# Residue swaps in a nanobody against an anti-sigma factor antagonist

The target was an anti-sigma factor antagonist from Cryptosporangium.

Target sequence: MRERQGRAVGARSATRSKPESFGRLRVTVDDREHYALVTVAGEVDVTTGSQLREPLHELVEQRKHRHVVDLREVTFLDSTGLGILVSDHKRLRDRDGSLHVVTVPGIVSRVFRLTGVDRVVPLVDTIEQAEEALGLSPNRP

Starting nanobody, numbered sequentially rather than by an antibody scheme: QVQLVESGGGLVQVGGSLRLSCVVSGSDFSLYIVGWYRQAPGKRREMVADIYFNGATYYAGSVKGRFTISRDNAKKTSYLQMNNVKPEDTGVYYCRLLFRRAYWGQGTQVTVSS

The two are predicted to dock like this:
Amino acid sequence: MRERQGRAVGARSATRSKPESFGRLRVTVDDREHYALVTVAGEVDVTTGSQLREPLHELVEQRKHRHVVDLREVTFLDSTGLGILVSDHKRLRDRDGSLHVVTVPGIVSRVFRLTGVDRVVPLVDTIEQAEEALGLSPNRP
Amino acid sequence: QVQLVESGGGLVQVGGSLRLSCVVSGSDFSLYIVGWYRQAPGKRREMVADIYFNGATYYAGSVKGRFTISRDNAKKTSYLQMNNVKPEDTGVYYCRLLFRRAYWGQGTQVTVSS
């Protein structure tokens, strides 16, 4: 049995856009004044992991050492994804920085609890709570 | 509700030592990541040390080897032992508790004099 996959080869990967942002994983970076917001949507696994790992590494090279990673639109996260987040946490701690991960109740947050990653990487429910944890909220009681 | 009270701040000479305490009420203290942060006038609040509920600790590079964070879950208290203090350690020191959201204390002033 033979499978064939016809695919047109483009002249170049991208001229104005980032085609890889439309695959199974989308990562958007919003470089804010006091932290970088990294929004992740889709599936994080061995085949997509570089799309998350590389932006996190770039932020550290740019001396942005406070990351808020929003996983609320993530539909699948395996050991590759967990390892990327644990590595980012360790790298940031070595540079006086921090990682906060935004989740909602569901399969992703349960994976964090079952693996014990929530004991290493701080979890919050909202971006506002991440800002409160960083001491940035203009919170008035 | 959750309340945090820092204490132990004051005037300390360069090279001296000081111990800060953070006493917590109204919560299950054992669930929290406890942090100490500081803020000098005109600067952003910065992390000094964190201690996790599993006992793991992390320190800012500027205080590593000089400061020690600890916790006593039975007393619902965290301590920051500050040794060999330097003028740049001057600031207001805040205790932070983190479990899904953060709670901050009112702060305690530390002033390092030469």

All structures and binding outcomes described here were computer predictions, not measurements.

## A102L

The first mutant carried A102L in CDR3, and its predicted effect was strongly negative relative to the starting nanobody, which served as the template. Binder Ala102 had rested against target Ala133, but with leucine there the nanobody could not be placed reliably. A space suited to a methyl group may have been too tight for a branched side chain. The template kept its alanine.

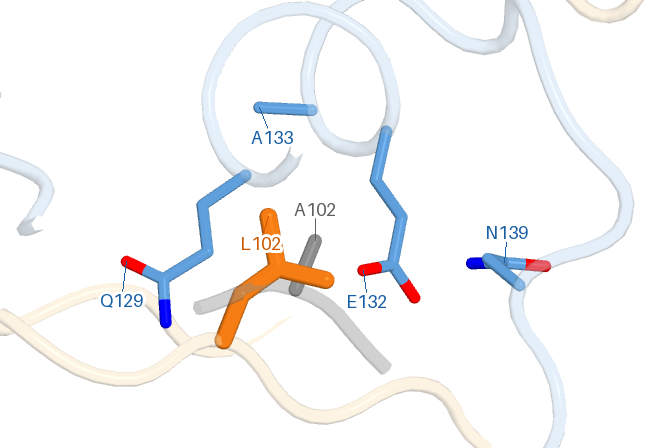
A102L beside target Gln129, Glu132, Ala133 and Asn139, with the old side chain in gray, the new one in orange and target residues in blue. In every panel, a dashed line is a polar contact in that particular model; some don't hold up in repeat predictions, and the text doesn't count them.

## I33N and Y58F

Together, I33N in CDR1 and Y58F in CDR2 had a neutral predicted effect. Binder Ile33 had leaned on target Pro122, whereas asparagine only grazed target Arg119. Phe58, lacking the tyrosine hydroxyl, lost the hydrogen bond to target His89 but still lay against target Arg93. Neither lost contact seemed essential, although the swaps were not tested separately. Neither swap was kept.

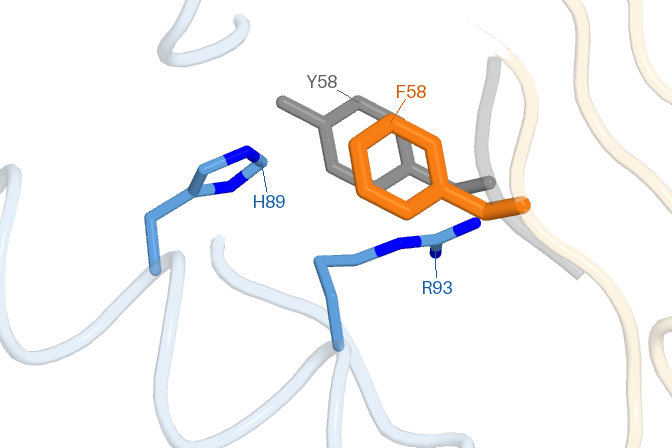
Y58F with target His89 and Arg93.

## F29L and A56T

Pairing F29L in CDR1 with A56T in CDR2 gave a large positive predicted effect. Neither position held a lasting contact with the target before or after. Elsewhere, binder Tyr58 gained packing against target His89, binder Asp50 lost its packing against target Arg93, and binder Tyr52 lost its hydrogen bond to the backbone of target Val120.

These changes did not readily explain the gain. The loops may have settled differently, but neither swap could be credited alone. This mutant became the template.

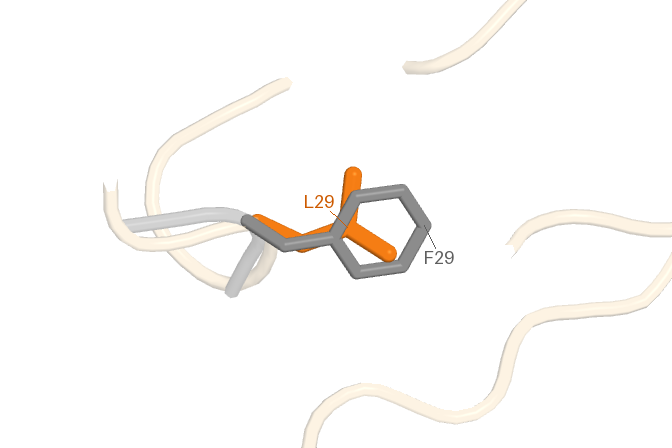
F29L, with no target residue near enough to draw.

## V34N

For V34N in CDR1, the predicted effect was neutral. Neither the greasy valine nor the polar asparagine engaged the target consistently, which may be why the change in chemistry mattered little. Binder Tyr52 picked up a packing contact with target Arg93 without an overall benefit, and Val34 stayed.

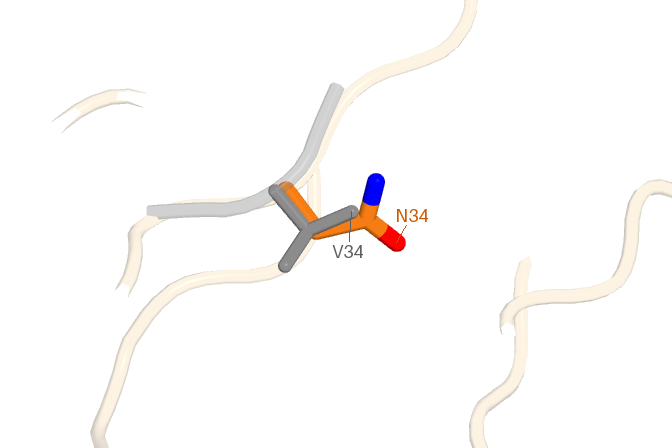
V34N, with no target residue in drawing range.

## R100G

The CDR3 swap R100G had a strongly negative predicted effect. In the template, binder Arg100 lay against target Asp125 and formed a salt bridge with it, while its backbone hydrogen-bonded to the backbone of target Leu123. The mutant had no dependable binding arrangement and was dropped. Glycine removed the charge and probably also loosened the stretch of main chain that paired with the target.

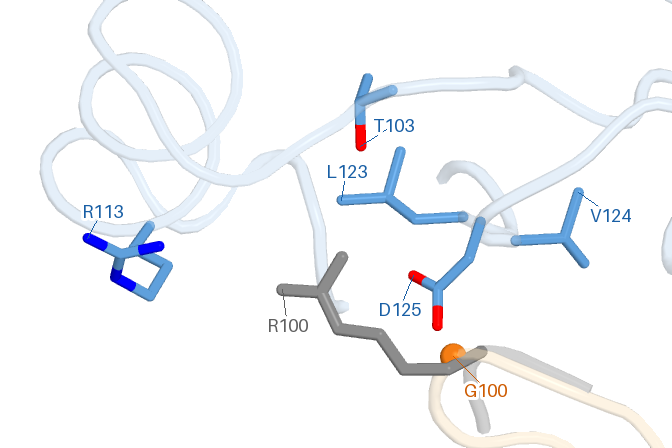
R100G with target Thr103, Arg113, Leu123, Val124 and Asp125.

## N54M

With N54M in CDR2, the predicted effect was also sharply negative. Binder Asn54 had made no persistent target contact, yet methionine left the nanobody's placement uncertain, so no lost contact at this position explained the result. A longer, hydrophobic side chain may have suited the loop poorly. The template was unchanged.

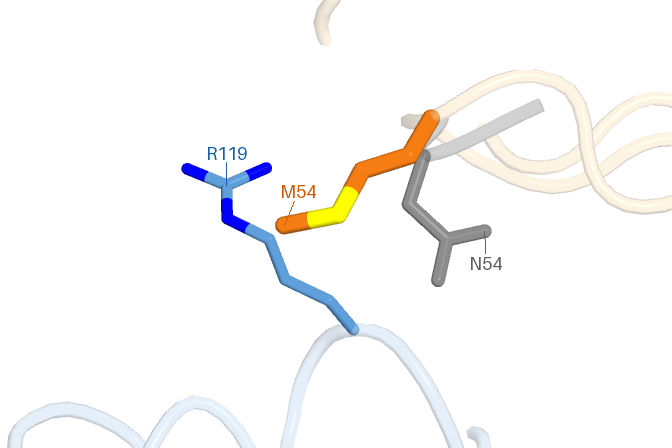
N54M overlaid on the template's pose, near target Arg119.

## R101Q

The predicted effect of R101Q in CDR3 was negative. Binder Arg101 had rested on target Gln129 and formed a salt bridge with target Glu132. Glutamine preserved the packing but, being uncharged, could not keep the salt bridge. This pointed to the positive charge as a useful feature of the position, and arginine was retained.

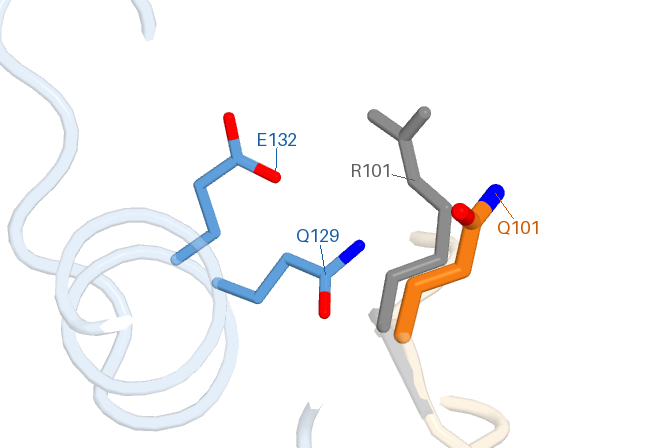
R101Q with target Gln129 and Glu132.

## R100P

R100P put proline into CDR3, with a large negative predicted effect. No trustworthy complex emerged, and the swap was discarded. Proline had no charge to offer target Asp125, and its ring and missing amide hydrogen could have hindered backbone pairing with target Leu123. Flexible glycine and rigid proline thus fared alike, suggesting a need for arginine's side chain, an ordinary backbone, or both.

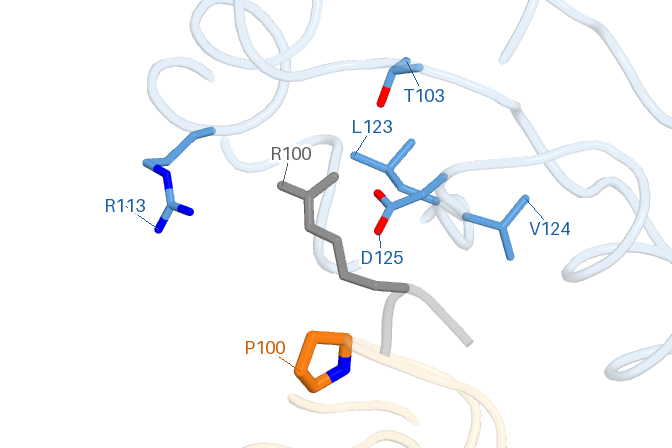
R100P overlaid on the template's pose, with target Thr103, Arg113, Leu123, Val124 and Asp125.

## A102G

Trimming a CDR3 side chain with A102G produced a strongly negative predicted effect. Binder Ala102 had sat against target Ala133, and without its methyl group the nanobody found no convincing position. Since leucine had also done badly, the site appeared to need a side chain that was present but small. Extra flexibility from glycine may have contributed. Alanine remained.

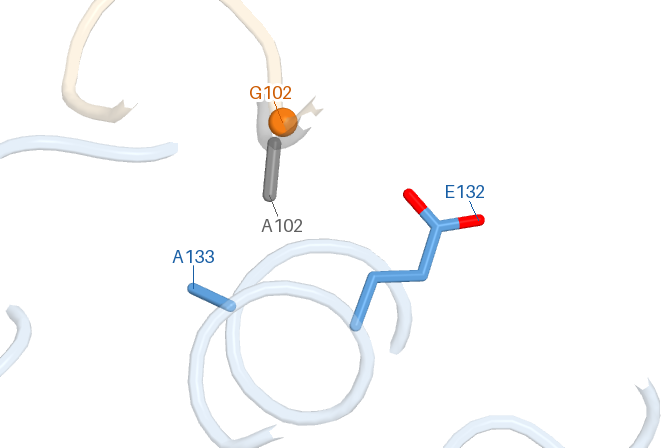
A102G overlaid on the template's pose, with target Glu132 and Ala133.

## R96F

At the base of CDR3, R96F was strongly negative in its predicted effect. Binder Arg96 had donated a hydrogen bond to the backbone of target Ala133. The phenylalanine mutant could not be docked with any certainty, plausibly because its ring added rigid bulk and offered no donor. The swap was not adopted.

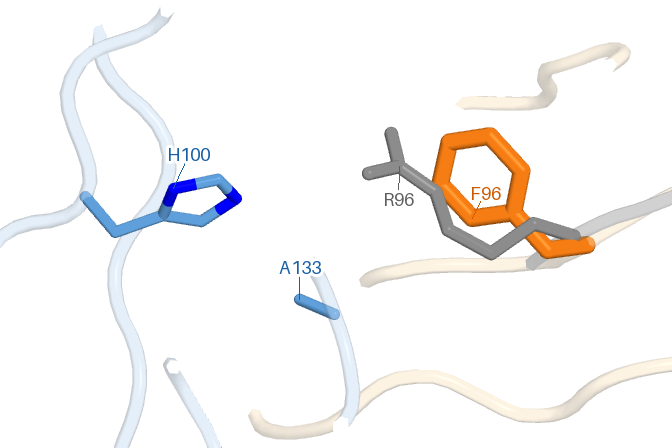
R96F overlaid on the template's pose, with target His100 and Ala133.

## R96Y

R96Y placed tyrosine at the same position, and the predicted effect was again heavily negative. The binding geometry was unresolved, so adding a hydroxyl to the ring brought no rescue. Arginine's reach, flexibility or charge may have been needed to engage the backbone of target Ala133. The template kept Arg96.

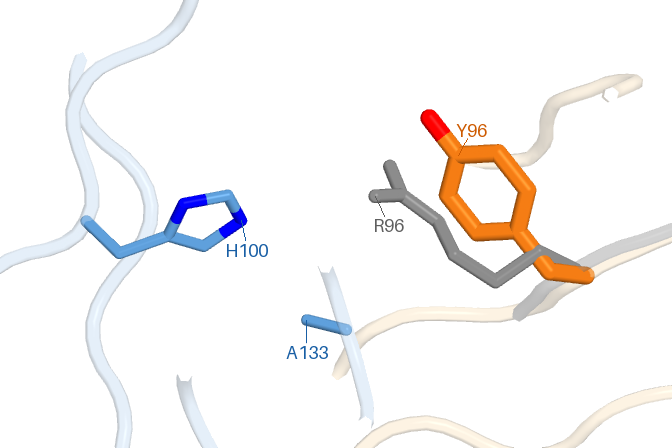
R96Y overlaid on the template's pose, with target His100 and Ala133.

## N54W

A large negative predicted effect followed N54W in CDR2. Whereas binder Asn54 had no regular partner on the target, tryptophan pressed against target Arg119, showing that an added contact need not improve a design. Taken with methionine, the result suggested that bulky hydrophobic residues were poorly suited here. This mutant was set aside.

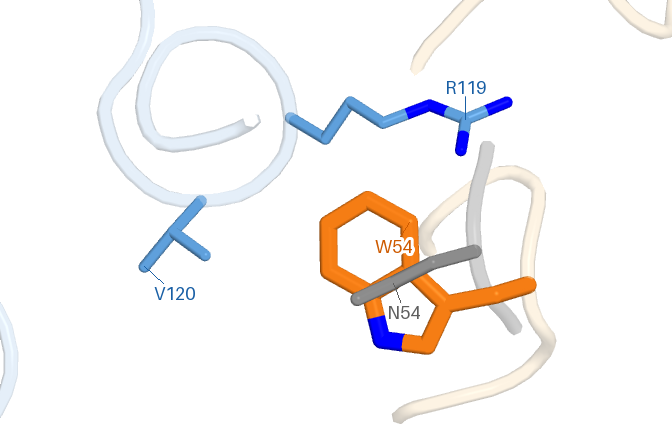
N54W with target Arg119 and Val120.

## T57I

The CDR2 swap T57I had a positive predicted effect. Neither threonine nor isoleucine stayed in touch with the target, so the contacts offered no explanation. Both residues branch close to the backbone, and isoleucine may have preserved the local shape while packing better within the nanobody. T57I joined F29L and A56T in the template.

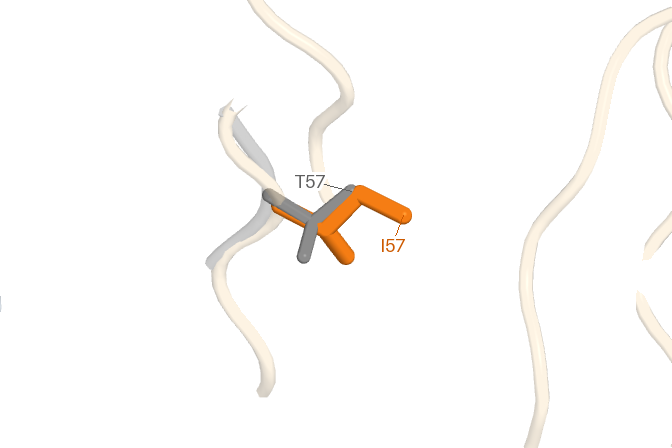
T57I, with no target residue close enough to show.

## Y52H

For Y52H in CDR2, the predicted effect came out negative. Binder Tyr52 had nestled against target His89, Val120 and Pro122. Of that packing, histidine kept only the contact with Pro122, while forming hydrogen bonds to target Arg93 and the Val120 backbone.

Packing also disappeared between binder Tyr58 and target His89, and between binder Leu98 and target Pro122. The new hydrogen bonds apparently did not make up for the surface covered by the larger ring. Tyr52 stayed.

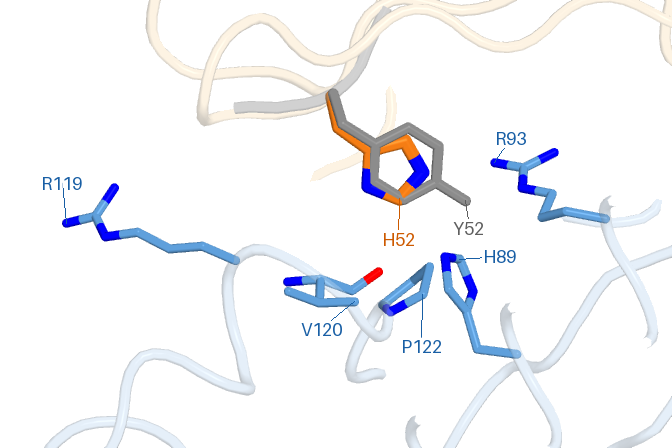
Y52H with target His89, Arg93, Arg119, Val120 and Pro122.

## N54D

N54D introduced aspartate into CDR2, and the predicted effect was positive. Like asparagine, it made no sustained contact with the target, leaving the cause uncertain. Unlike methionine and tryptophan, it kept the position small and polar. Its negative charge might also have complemented nearby target Arg119, although no salt bridge was seen. The swap was carried into the template.

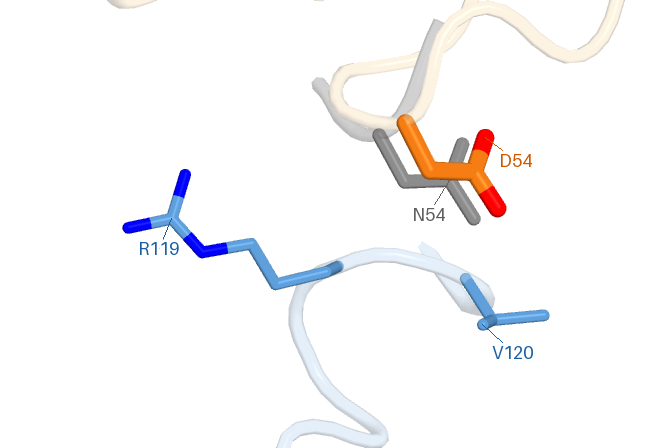
N54D with target Arg119 and Val120.

## R96N

The predicted effect of R96N in CDR3 was strongly negative. Binder Arg96 had been close to target Arg93, a potentially repulsive pairing, but had also hydrogen-bonded to the backbone of target Ala133. Asparagine made no stable target contact. New packing of binder Tyr52 against target Pro122 and of binder Arg100 against target Asp125 did not compensate.

As with the aromatic swaps, losing a long, charged hydrogen-bond donor seemed costly, even with a like charge nearby. Arg96 was retained.

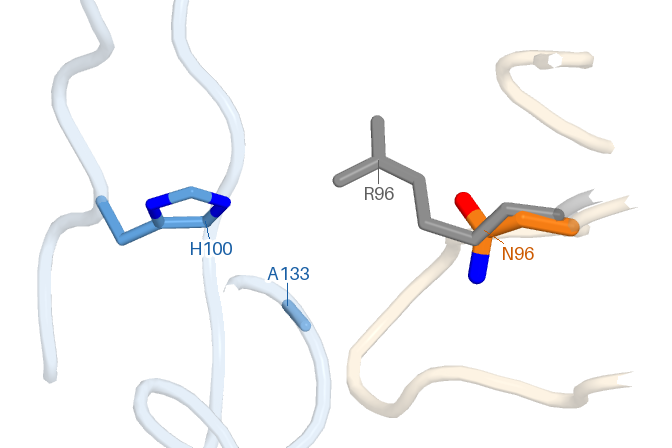
R96N with target His100 and Ala133.

## A102N

A102N in CDR3 brought a large negative predicted effect. In place of alanine's packing against target Ala133, binder Asn102 hydrogen-bonded to target Gln129 through both side-chain and backbone atoms, and the nanobody shifted on the target. Binder Arg96 lost its bond to the backbone of target Ala133, binder Arg100 its backbone pairing with target Leu123, and binder Arg101 its salt bridge with target Glu132.

The local gains apparently came at the expense of the rest of the loop. The template kept Ala102.

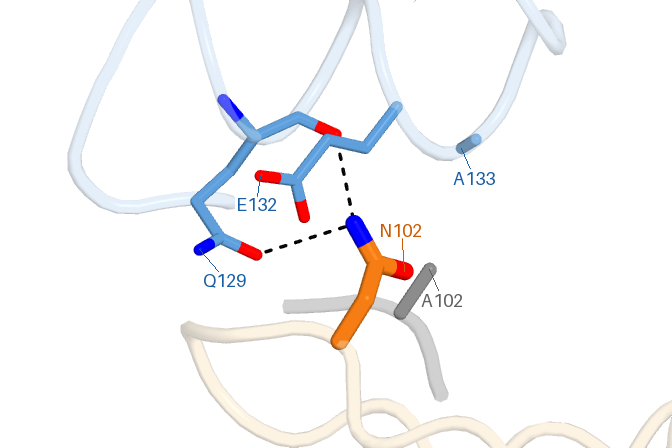
A102N with target Gln129, Glu132 and Ala133.

## Y59N

With Y59N in CDR2, the predicted effect was neutral. Tyrosine and asparagine each only brushed target Asp96, consistent with a tolerant position at the edge of the interface. Binder Arg96 gained packing against target Ala133 without a clear benefit, and the swap was not kept.

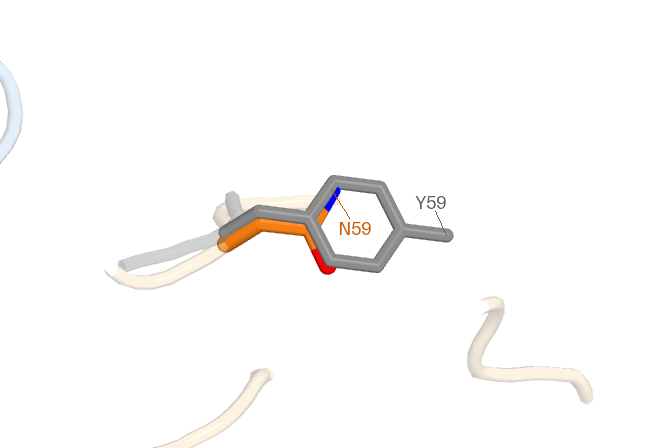
Y59N, with no target residue near enough to draw.

## The resulting design and what the predictions favored

The best design combined F29L, A56T, T57I and N54D. Their joint predicted effect relative to the starting nanobody was strongly positive, and the interface was modelled with confidence.

Final sequence: QVQLVESGGGLVQVGGSLRLSCVVSGSDLSLYIVGWYRQAPGKRREMVADIYFDGTIYYAGSVKGRFTISRDNAKKTSYLQMNNVKPEDTGVYYCRLLFRRAYWGQGTQVTVSS

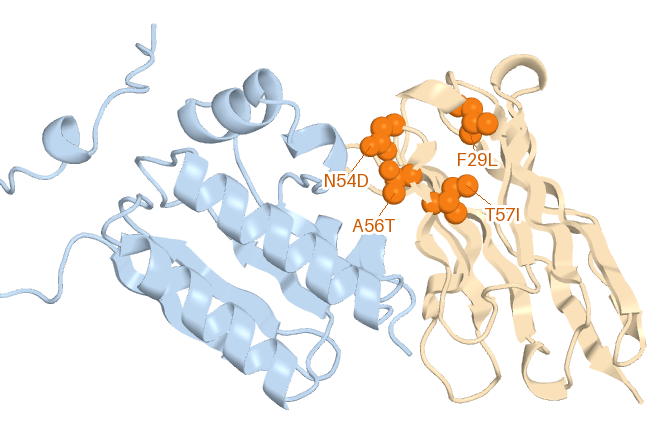
The whole final complex, with the target in pale blue, the binder in pale orange and the side chains changed by F29L, N54D, A56T and T57I as orange spheres.

The predictions favored leaving CDR3 intact. That meant arginine at binder position 96 to reach the backbone of target Ala133, and arginines at 100 and 101 to pair with target Asp125 and Glu132, with the main chain at 100 bonded to target Leu123. Position 102 preferred alanine against target Ala133 over glycine, leucine or asparagine.

In CDR2, the predictions favored tyrosine over histidine at 52, where in the final model it lay against target His89, Arg93 and Val120 and hydrogen-bonded to Arg93. Other modelled contacts went untested, including binder Asp50's salt bridge with target Arg93, binder Phe53 against target Arg119, binder Leu98 against target Pro122 and Ala133, and binder Trp104's hydrogen bond to the backbone of target Glu132.

The predicted gains all came from positions without lasting target contacts: a small acidic residue at 54, isoleucine at 57, and Leu29 with Thr56 as a pair. Overall, the predictions favored tuning these supporting positions while avoiding hydrophobic bulk at 54, a change of size at 102, or the loss of any CDR3 arginine.